Reading the interface of a minibinder against ribosome-binding factor A

The target is ribosome-binding factor A from Gemmatimonadota, a bacterial protein that helps the small ribosomal subunit mature; the sequence here may be one domain of it. The site centres on a helix that mixes hydrophobic and acidic side chains, together with the strands beside it.

Target sequence: MTKRRLEKVNEQLKREVSRILRREVHDPRVGLVTVTGVEVSGDLSVAQVYVRPASGEDSGWESMMEGLEAAASFVRRALGEDLHLRRIPELRFQEDHTLEEAMRIERILDEVLPEDEEGDADLGSEASASTEGGG

Starting binder, a helical protein of 93 residues: SFLLRVYRELKKHPNDSLFELLERLGFDAKKPPENAELVERIAKRLKKASPKQIKKVFKKLKGSERVSKLFLIIAYSANRDYSDEEWINILKQ

Modelled complex:
Amino acid sequence: MTKRRLEKVNEQLKREVSRILRREVHDPRVGLVTVTGVEVSGDLSVAQVYVRPASGEDSGWESMMEGLEAAASFVRRALGEDLHLRRIPELRFQEDHTLEEAMRIERILDEVLPEDEEGDADLGSEASASTEGGG
Amino acid sequence: SFLLRVYRELKKHPNDSLFELLERLGFDAKKPPENAELVERIAKRLKKASPKQIKKVFKKLKGSERVSKLFLIIAYSANRDYSDEEWINILKQ
């Protein structure tokens, strides 16, 4: 399958998985999940589904992932009823830590990039002595 | 290697914006809006960075493929004027 067609399938899957998780899955562990991306294999056998909690807190990832894994077969079946793809991929949910990952990048940039114009200024407060001993 | 394959994919979309590249490669950087602000801030800083400094960041990210992928997308988008040879040298490890 061409890369352009795979990209279109990825977007279609992202939208449909999001809808099914929101409207058809009633597991309380799955209630506030955001689907952030989908990457399907070239033969449509497997799709990686990237997810995060909508709350933005660090807690709840494990419970969310357990609920998603328990719901994966149901979501796949619902996809088959709603989509007419040649093959309905197996869904593998992956944690999307983009915010935390970007914050880590920013901390590393603080270490690697020197502060522009804010470093120790080479400003002496030194003034020429106003009284001179001869000499 | 993994990052060279990502780089080759990025090159296929010369007219995509930073956020279009991110979405294409598996990142939703628009939700929540704080993600977009942070990503743009990182991109702005990377425009000022040298290739040597960018390579040093990749070394510090070693062992985390997804974070390295995220960083490469942002760094590439901020520095599209780097040559193919410069990018290959940065990613060589």
């Amino acid at each position: 399958m061409t890369k352009r067609r795979l990209e279109k399938v990825n977007e279609q899957l992202k939208r449909e998985v999001s809808r099914i998780l929101r409207r058809e899955v009633h597991d309380p562990r799955v209630g506030l999940v955001t689907v952030t991306g989908v990457e399907v294999s070239g033969d449509l056998s497997v799709a990686q589904v990237y997810v995060r909690p909508a709350s933005g807190e660090d807690s709840g990832w494990e419970s969310m992932m357990e609920g998603l894994e328990a719901a994966a077969s149901f979501v796949r079946r619902a996809l088959g009823e709603d989509l007419h793809l040649r093959r309905i991929p197996e869904l593998r949910f992956q944690e999307d830590h983009t915010l935390e990952e970007a914050m880590r990048i920013e901390r590393i940039l603080d270490e690697v990039l020197p502060e522009d114009e804010e470093g120790d200024a080479d400003l002496g407060s030194e003034a020429s002595a106003s009284t001179e001993g001869g000499g | 290697s993994f990052l060279l394959r990502v780089y080759r994919e990025l090159k296929k979309h010369p007219n995509d914006s930073l956020f279009e590249l991110l979405e294409r490669l598996g990142f939703d950087a628009k939700k929540p809006p704080e993600n977009a602000e942070l990503v743009e801030r990182i991109a702005k800083r990377l425009k000022k960075a040298s290739p040597k400094q960018i390579k040093k960041v990749f070394k510090k990210l070693k062992g985390s493929e997804r974070v390295s992928k995220l960083f490469l997308i942002i760094a590439y988008s901020a520095n599209r004027d780097y040559s193919d040879e410069e990018w290959i040298n940065i990613l060589k490890q």

All structures and binding outcomes here are computed, and none has been checked by experiment.

At the start, binder helices 3, 4 and 5 cover target A102, I105, I108, L109 and V112, while binder R41, R45 and K60 form salt bridges with target E106, D110 and E111, respectively. Mutations are always in the binder. Each design is built on and compared with the reference, the best design so far, which is initially the starting binder.

1. What does L25→K + P32→D + N35→T do? Prediction: This design is predicted to bind more tightly and becomes the reference. In the binder loop, P32 only grazes target R52, whereas D32 forms a salt bridge with it and rests against target T34 and T36. On binder helix 3, E34 also pairs with that arginine, and T35 reaches target T98 as well as L99. Binder K25 makes no lasting contact. Charge pairing is a plausible cause, though no mutation is tested alone.

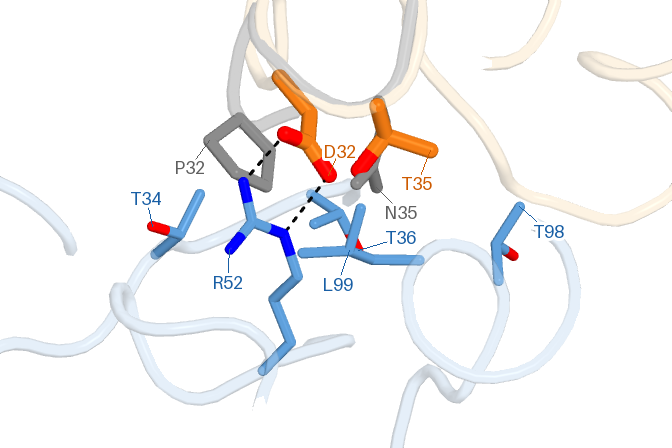
N35→T and P32→D near target T34, T36, R52, T98 and L99, with old side chains gray, new ones orange and target residues blue. In every panel, a dashed line is a polar contact in that particular model; the text counts only contacts that most of the models share.

2. How does K31→H + E34→S + K60→N fare? Prediction: Binding is expected to stay about the same, so the reference stands. Binder H31 lies against target K14 as the lysine does. The shorter S34 and N60 give up salt bridges to target R52 and E111, which suggests that neither pair is essential.

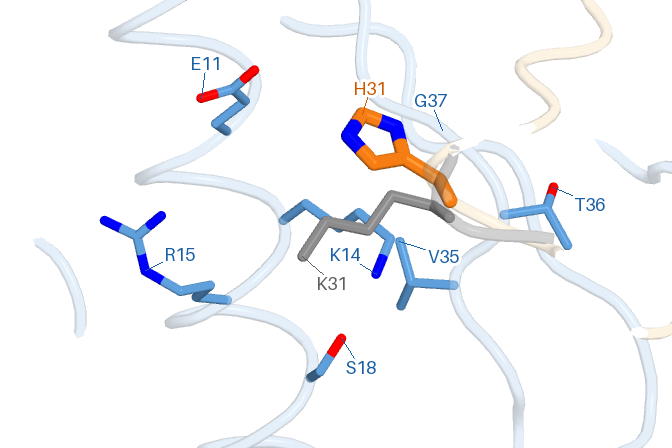
K31→H with nearby target residues including E11, K14 and R15.

3. Does R66→N, on helix 5, matter? Prediction: Modelled binding is essentially unchanged, and the mutation is set aside. The arginine touches target H97 and pairs with target E101, which asparagine hardly reaches. This salt bridge seems to add little.

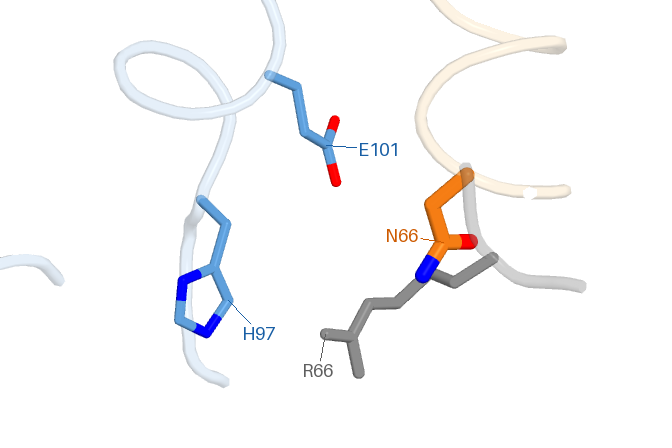
R66→N beside target H97 and E101.

4. What follows from G26→H in the loop after helix 2? Prediction: The design is about as likely to bind, by the model, and glycine stays. Glycine skims target T36, G37 and E39, while histidine finds no stable partner. Binder K25 gains a salt bridge to target E101, but binder D32 nears the like charge of target D96, so the effects may cancel.

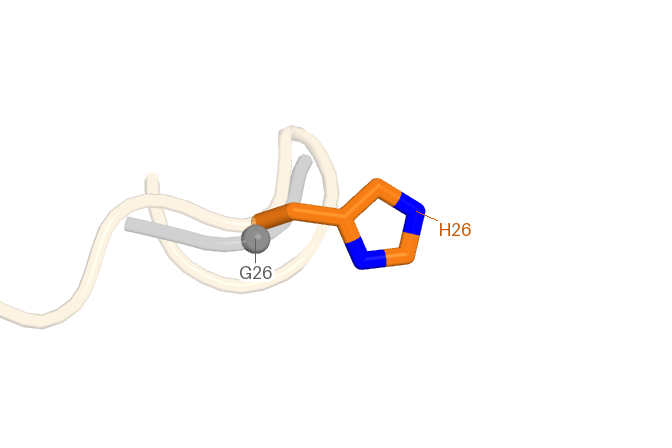
G26→H, with no target residue close enough to be drawn.

5. What about Q53→R on helix 4? Prediction: Predicted binding holds level, and Q53 is retained. Both side chains lie against target V112 and L113. Arginine adds a hydrogen bond to the backbone of that valine, with no evident benefit.

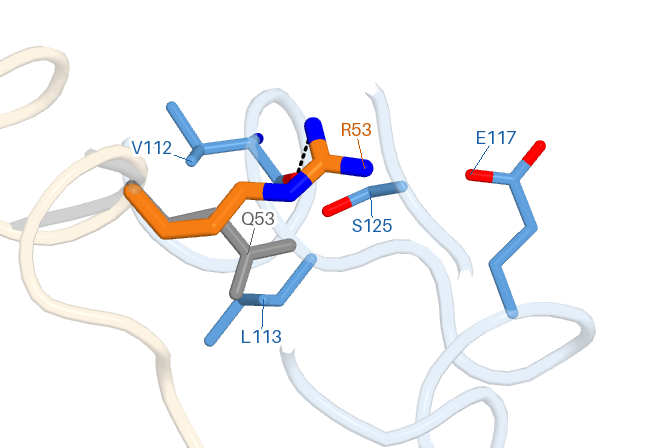
Q53→R with target V112, L113, E117 and S125.

6. How does the binder respond to L46→R + V57→L + R66→E? Prediction: It is predicted to bind far more weakly, and the design is dropped. In the reference, L46 covers target L109, V57 covers target I108 and V112, and R66 pairs with target E101. The mutant cannot be placed reliably, so its contacts are unknown. A charge on the hydrophobic face, or an acid facing target E101, could be responsible.

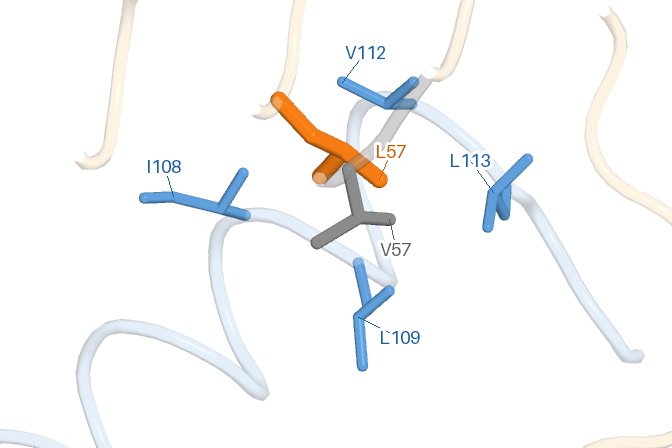
V57→L with target I108, L109, V112 and L113.

7. What happens with I42→A + L61→I + R66→G? Prediction: Computed binding is similar, leaving the reference in place. On helix 3, I42 sits among target A102, I105, E106 and L109, where alanine makes only glancing contact. Binder I61 trades packing against target I108 for a backbone hydrogen bond to target R104, and G66 loses the bridge to target E101. The contacts do not explain why so much lost packing is tolerated.

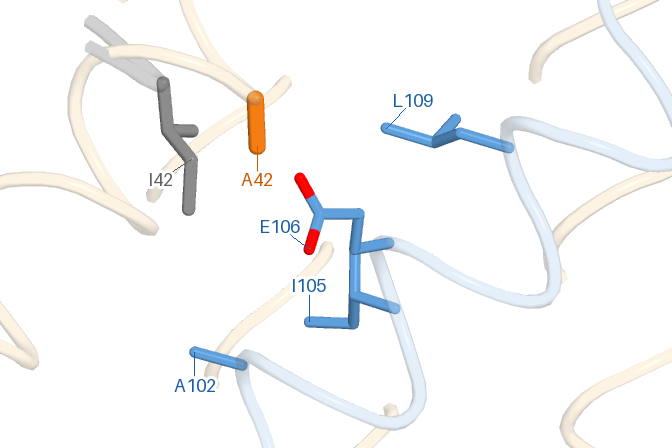
I42→A facing target A102, I105, E106 and L109.

8. Where does T35→L + K60→H + R66→N lead? Prediction: Binding is expected to be much the same, and nothing is carried forward. The binder shifts, but L35 still meets target T98 and L99. Binder H60 stays against target I108 and V112 without the bridge to target E111, and N66 hydrogen-bonds to target E101. Again, the charges at binder positions 60 and 66 look dispensable.

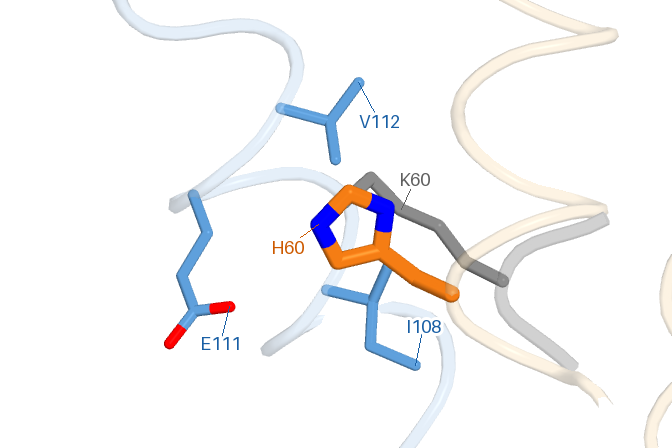
K60→H beside target I108, E111 and V112.

9. What is the effect of A29→P + K31→G + K69→F? Prediction: The model finds no clear difference in binding, so the reference holds. Binder position 29 has no lasting contact either way, and G31 only brushes target K14. On helix 5, F69 reaches target I105 as binder V67 leaves it, and binder E65 pairs with target R104 as R66 loses its salt bridge. This looks like an even exchange.

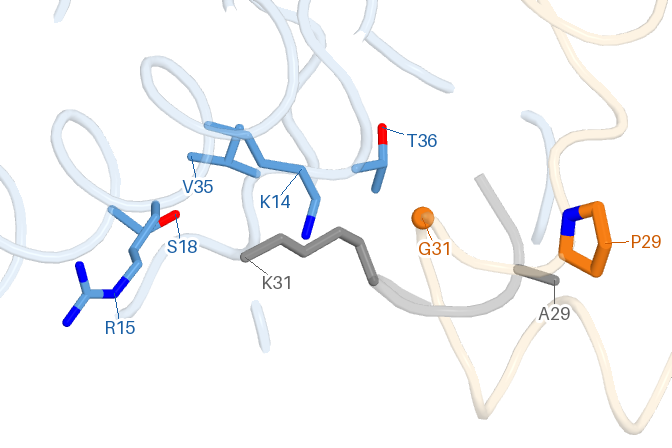
K31→G and A29→P near target K14, R15, S18, V35 and T36.

10. How does D32→N + I42→F + Q53→F compare? Prediction: Predicted binding is weaker, and the design is discarded. Both phenylalanines fit against the target helix, but the binder shifts. Neutral N32 lacks the salt bridge to target R52, and binder E34 loses its own. Losing this hold on the strands may explain the result, although the bulky rings could also contribute by displacing the binder.

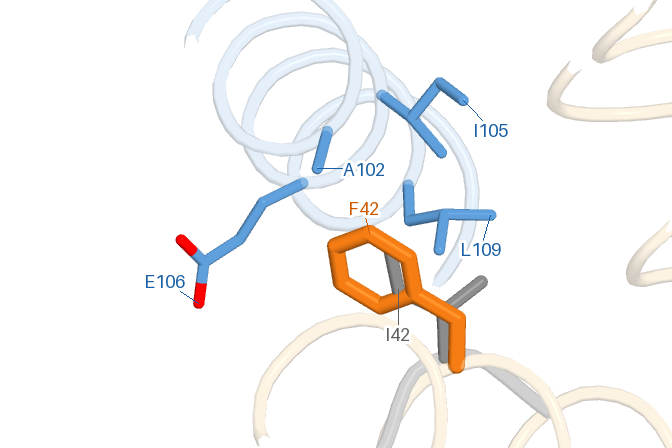
I42→F among target A102, I105, E106 and L109.

11. What comes of F27→W + T35→I + L70→A? Prediction: The design is predicted to bind about as tightly and is not adopted. In a shifted pose, binder A70 abandons the leucine's contacts with target T98, E101, A102 and I105. Binder I35 keeps the threonine's partners, while the larger loop residue W27 extends from target T98 to A102, perhaps partly replacing the leucine.

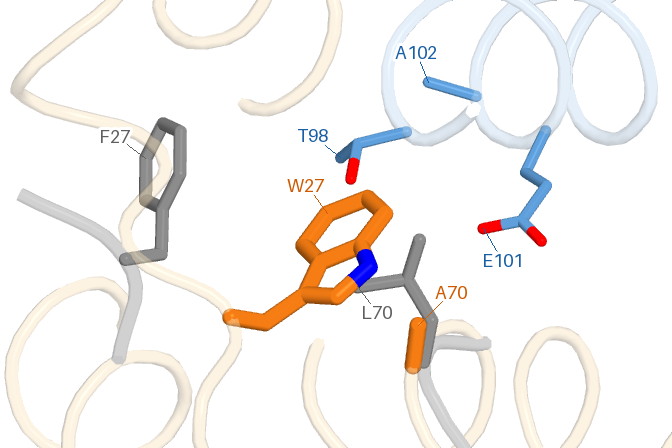
F27→W and L70→A with target T98, E101 and A102.

12. Does L38→K, on helix 3, make a difference? Prediction: Modelled binding stays level, and leucine remains. Lysine gives up target A102, but lies along target L99 and M103 and forms a salt bridge with target E106. Its long hydrocarbon stem probably stands in for leucine.

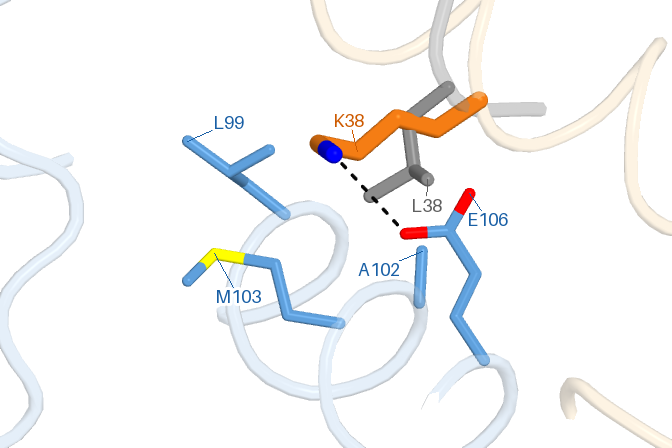
L38→K against target L99, A102, M103 and E106.

13. And K56→M on helix 4? Prediction: The design is neither more nor less likely to bind, by the model, so K56 stays. Both residues touch target V112, suggesting that this contact does not depend on charge.

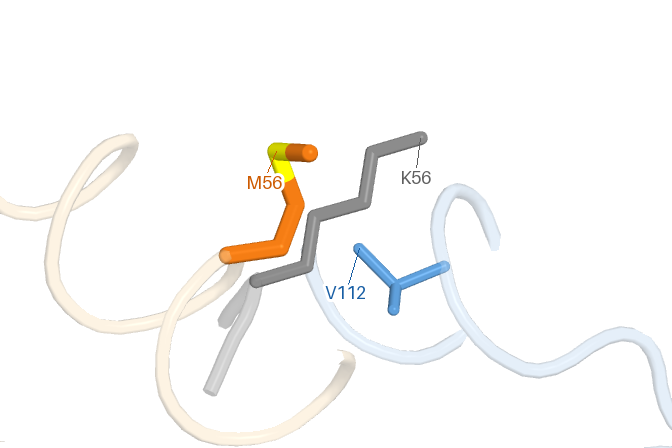
K56→M next to target V112.

14. What does D28→H do in the loop after helix 2? Prediction: It is predicted to boost binding greatly, and this design becomes the reference. The aspartate has a salt bridge to target K14 and a backbone hydrogen bond with target T36, but sits near the negative target E11. Histidine instead rests against target Y50, while binder K31 pairs with target E11 and binder S64 hydrogen-bonds to target R104. The gain belongs to this single mutation. It plausibly comes from ring packing and relief of repulsion, even though binder E23 now approaches the like charge of target E39.

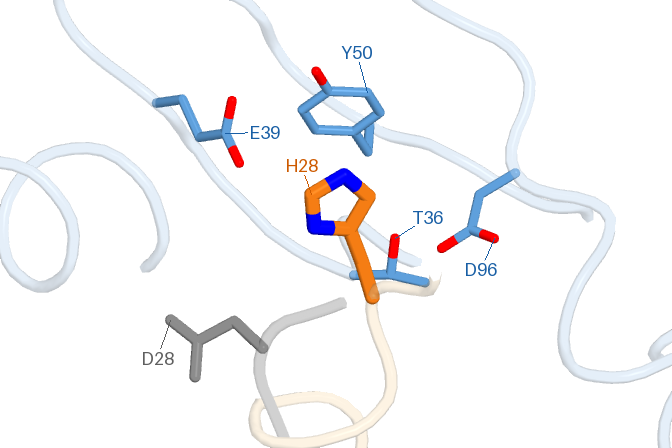
D28→H with target T36, E39, Y50 and D96.

15. How does L3→A, on helix 1, fare? Prediction: Predicted binding is about the same, and the reference is kept. Neither side chain engages the target. Small rearrangements elsewhere, such as binder L61 meeting target I105, bring no net change.

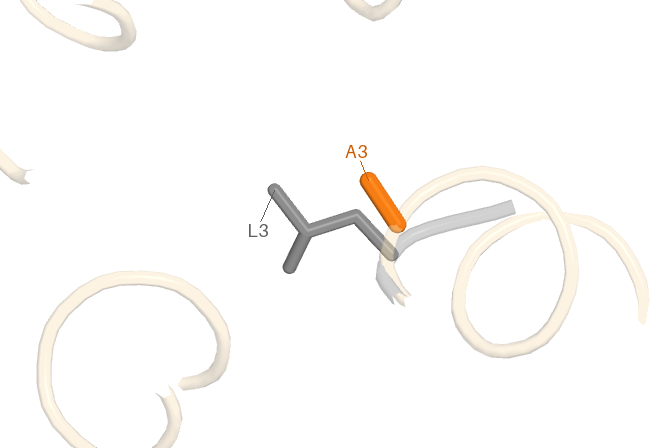
L3→A, with no target residue near enough to show.

16. What results from K31→G + S64→D + I88→E? Prediction: Predicted binding is stronger, and all three mutations enter the reference. Binder G31 gives up the salt bridge to target E11 but keeps a backbone hydrogen bond to target K14, and binder H28 gains a hydrogen bond to target E39. In the loop before helix 5, D64 turns a hydrogen bond with target R104 into a salt bridge. Position 88, on binder helix 6, has no regular partner. The new charge pair is a reasonable explanation, but its share is not isolated.

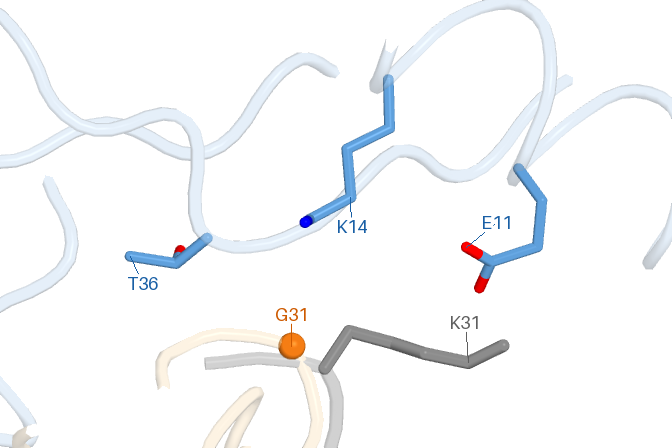
K31→G near target E11, K14 and T36.

17. What happens with H28→D + R41→P + I42→P? Prediction: The combination is predicted to diminish binding sharply and is rejected. Binder D28 loses the histidine's contacts with target E39 and Y50. Binder P41 loses the salt bridge to target E106, and P42 touches that glutamate but no longer target A102, I105 or L109. Proline lacks the backbone NH that helical hydrogen bonding needs, so the pair may distort helix 3. Design 14 suggests that restoring aspartate also hurts.

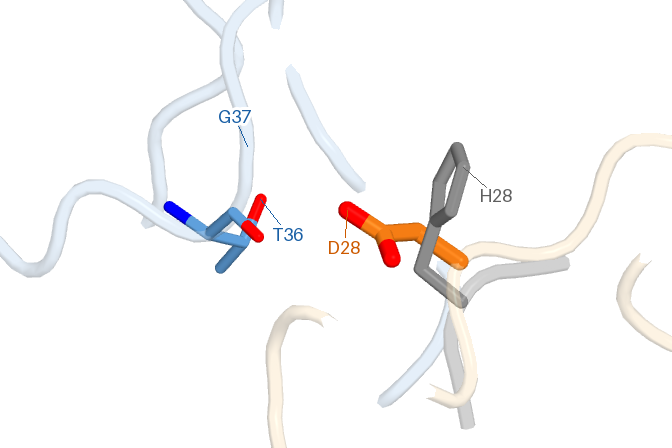
H28→D beside target T36 and G37.

18. What does V57→L do alone? Prediction: Binding is expected to be little changed, and valine stays. Leucine on helix 4 keeps target I108 and V112 and also reaches target L109. Although the reference has changed since design 6, this points to L46→R, R66→E or the combination as the trouble there.

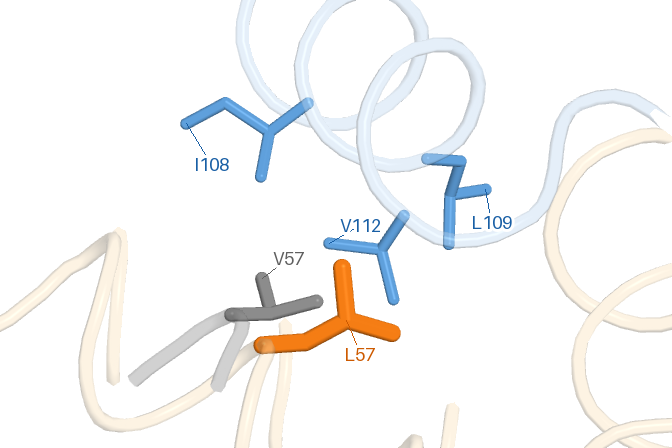
V57→L against target I108, L109 and V112.

19. How does L3→A behave in the current reference? Prediction: Computed binding is again about the same, and leucine is retained. As in design 15, neither residue holds a contact with the target, which probably explains the indifference.

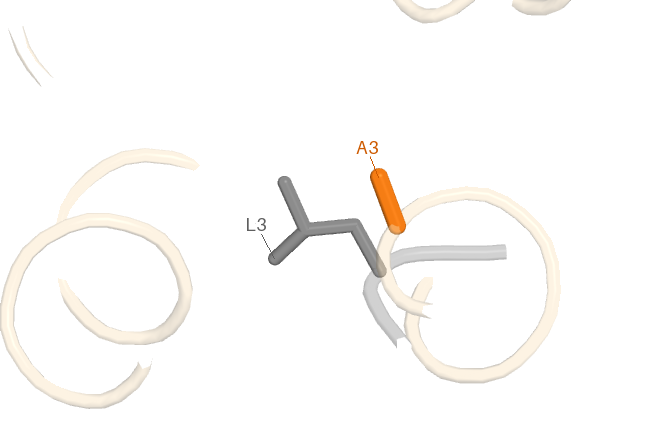
L3→A, with no target residue within drawing range.

The best design overall is design 16, which carries L25→K + D28→H + K31→G + P32→D + N35→T + S64→D + I88→E. It is predicted to bind far more tightly than the start, and its interface is modelled with confidence.

Final sequence: SFLLRVYRELKKHPNDSLFELLERKGFHAKGDPETAELVERIAKRLKKASPKQIKKVFKKLKGDERVSKLFLIIAYSANRDYSDEEWENILKQ

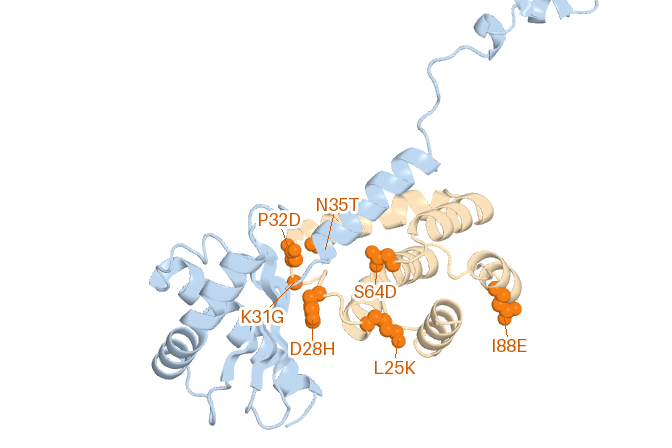
The whole final complex, with the target pale blue, the binder pale orange and side chains that differ from the start as orange spheres.

What does this target want from a binder? Along its helix, the predictions favor a hydrophobic face, supplied by binder F27, L38, I42, L46, V57, L61, V67, L70 and F71. Binder R41 and R45 border that face, pairing with target E106 and D110. Side-chain size has some latitude, since designs with alanine at 42 or 70, or leucine at 57, hold level. The positive charges at binder positions 56, 60 and 66 appear optional.

At the target strands, the clearest predicted preference is for histidine over aspartate at binder position 28, against target Y50 and E39. The predictions also favor designs with an acid at binder position 32, facing target R52, and at 64, facing target R104, though each arrives with other mutations.

The predictions argue against aspartate at binder position 28. On the less direct evidence of combined mutations, they also advise against prolines in helix 3, arginine at 46 together with glutamate at 66, and removing the charge at 32 while placing bulky rings at 42 and 53.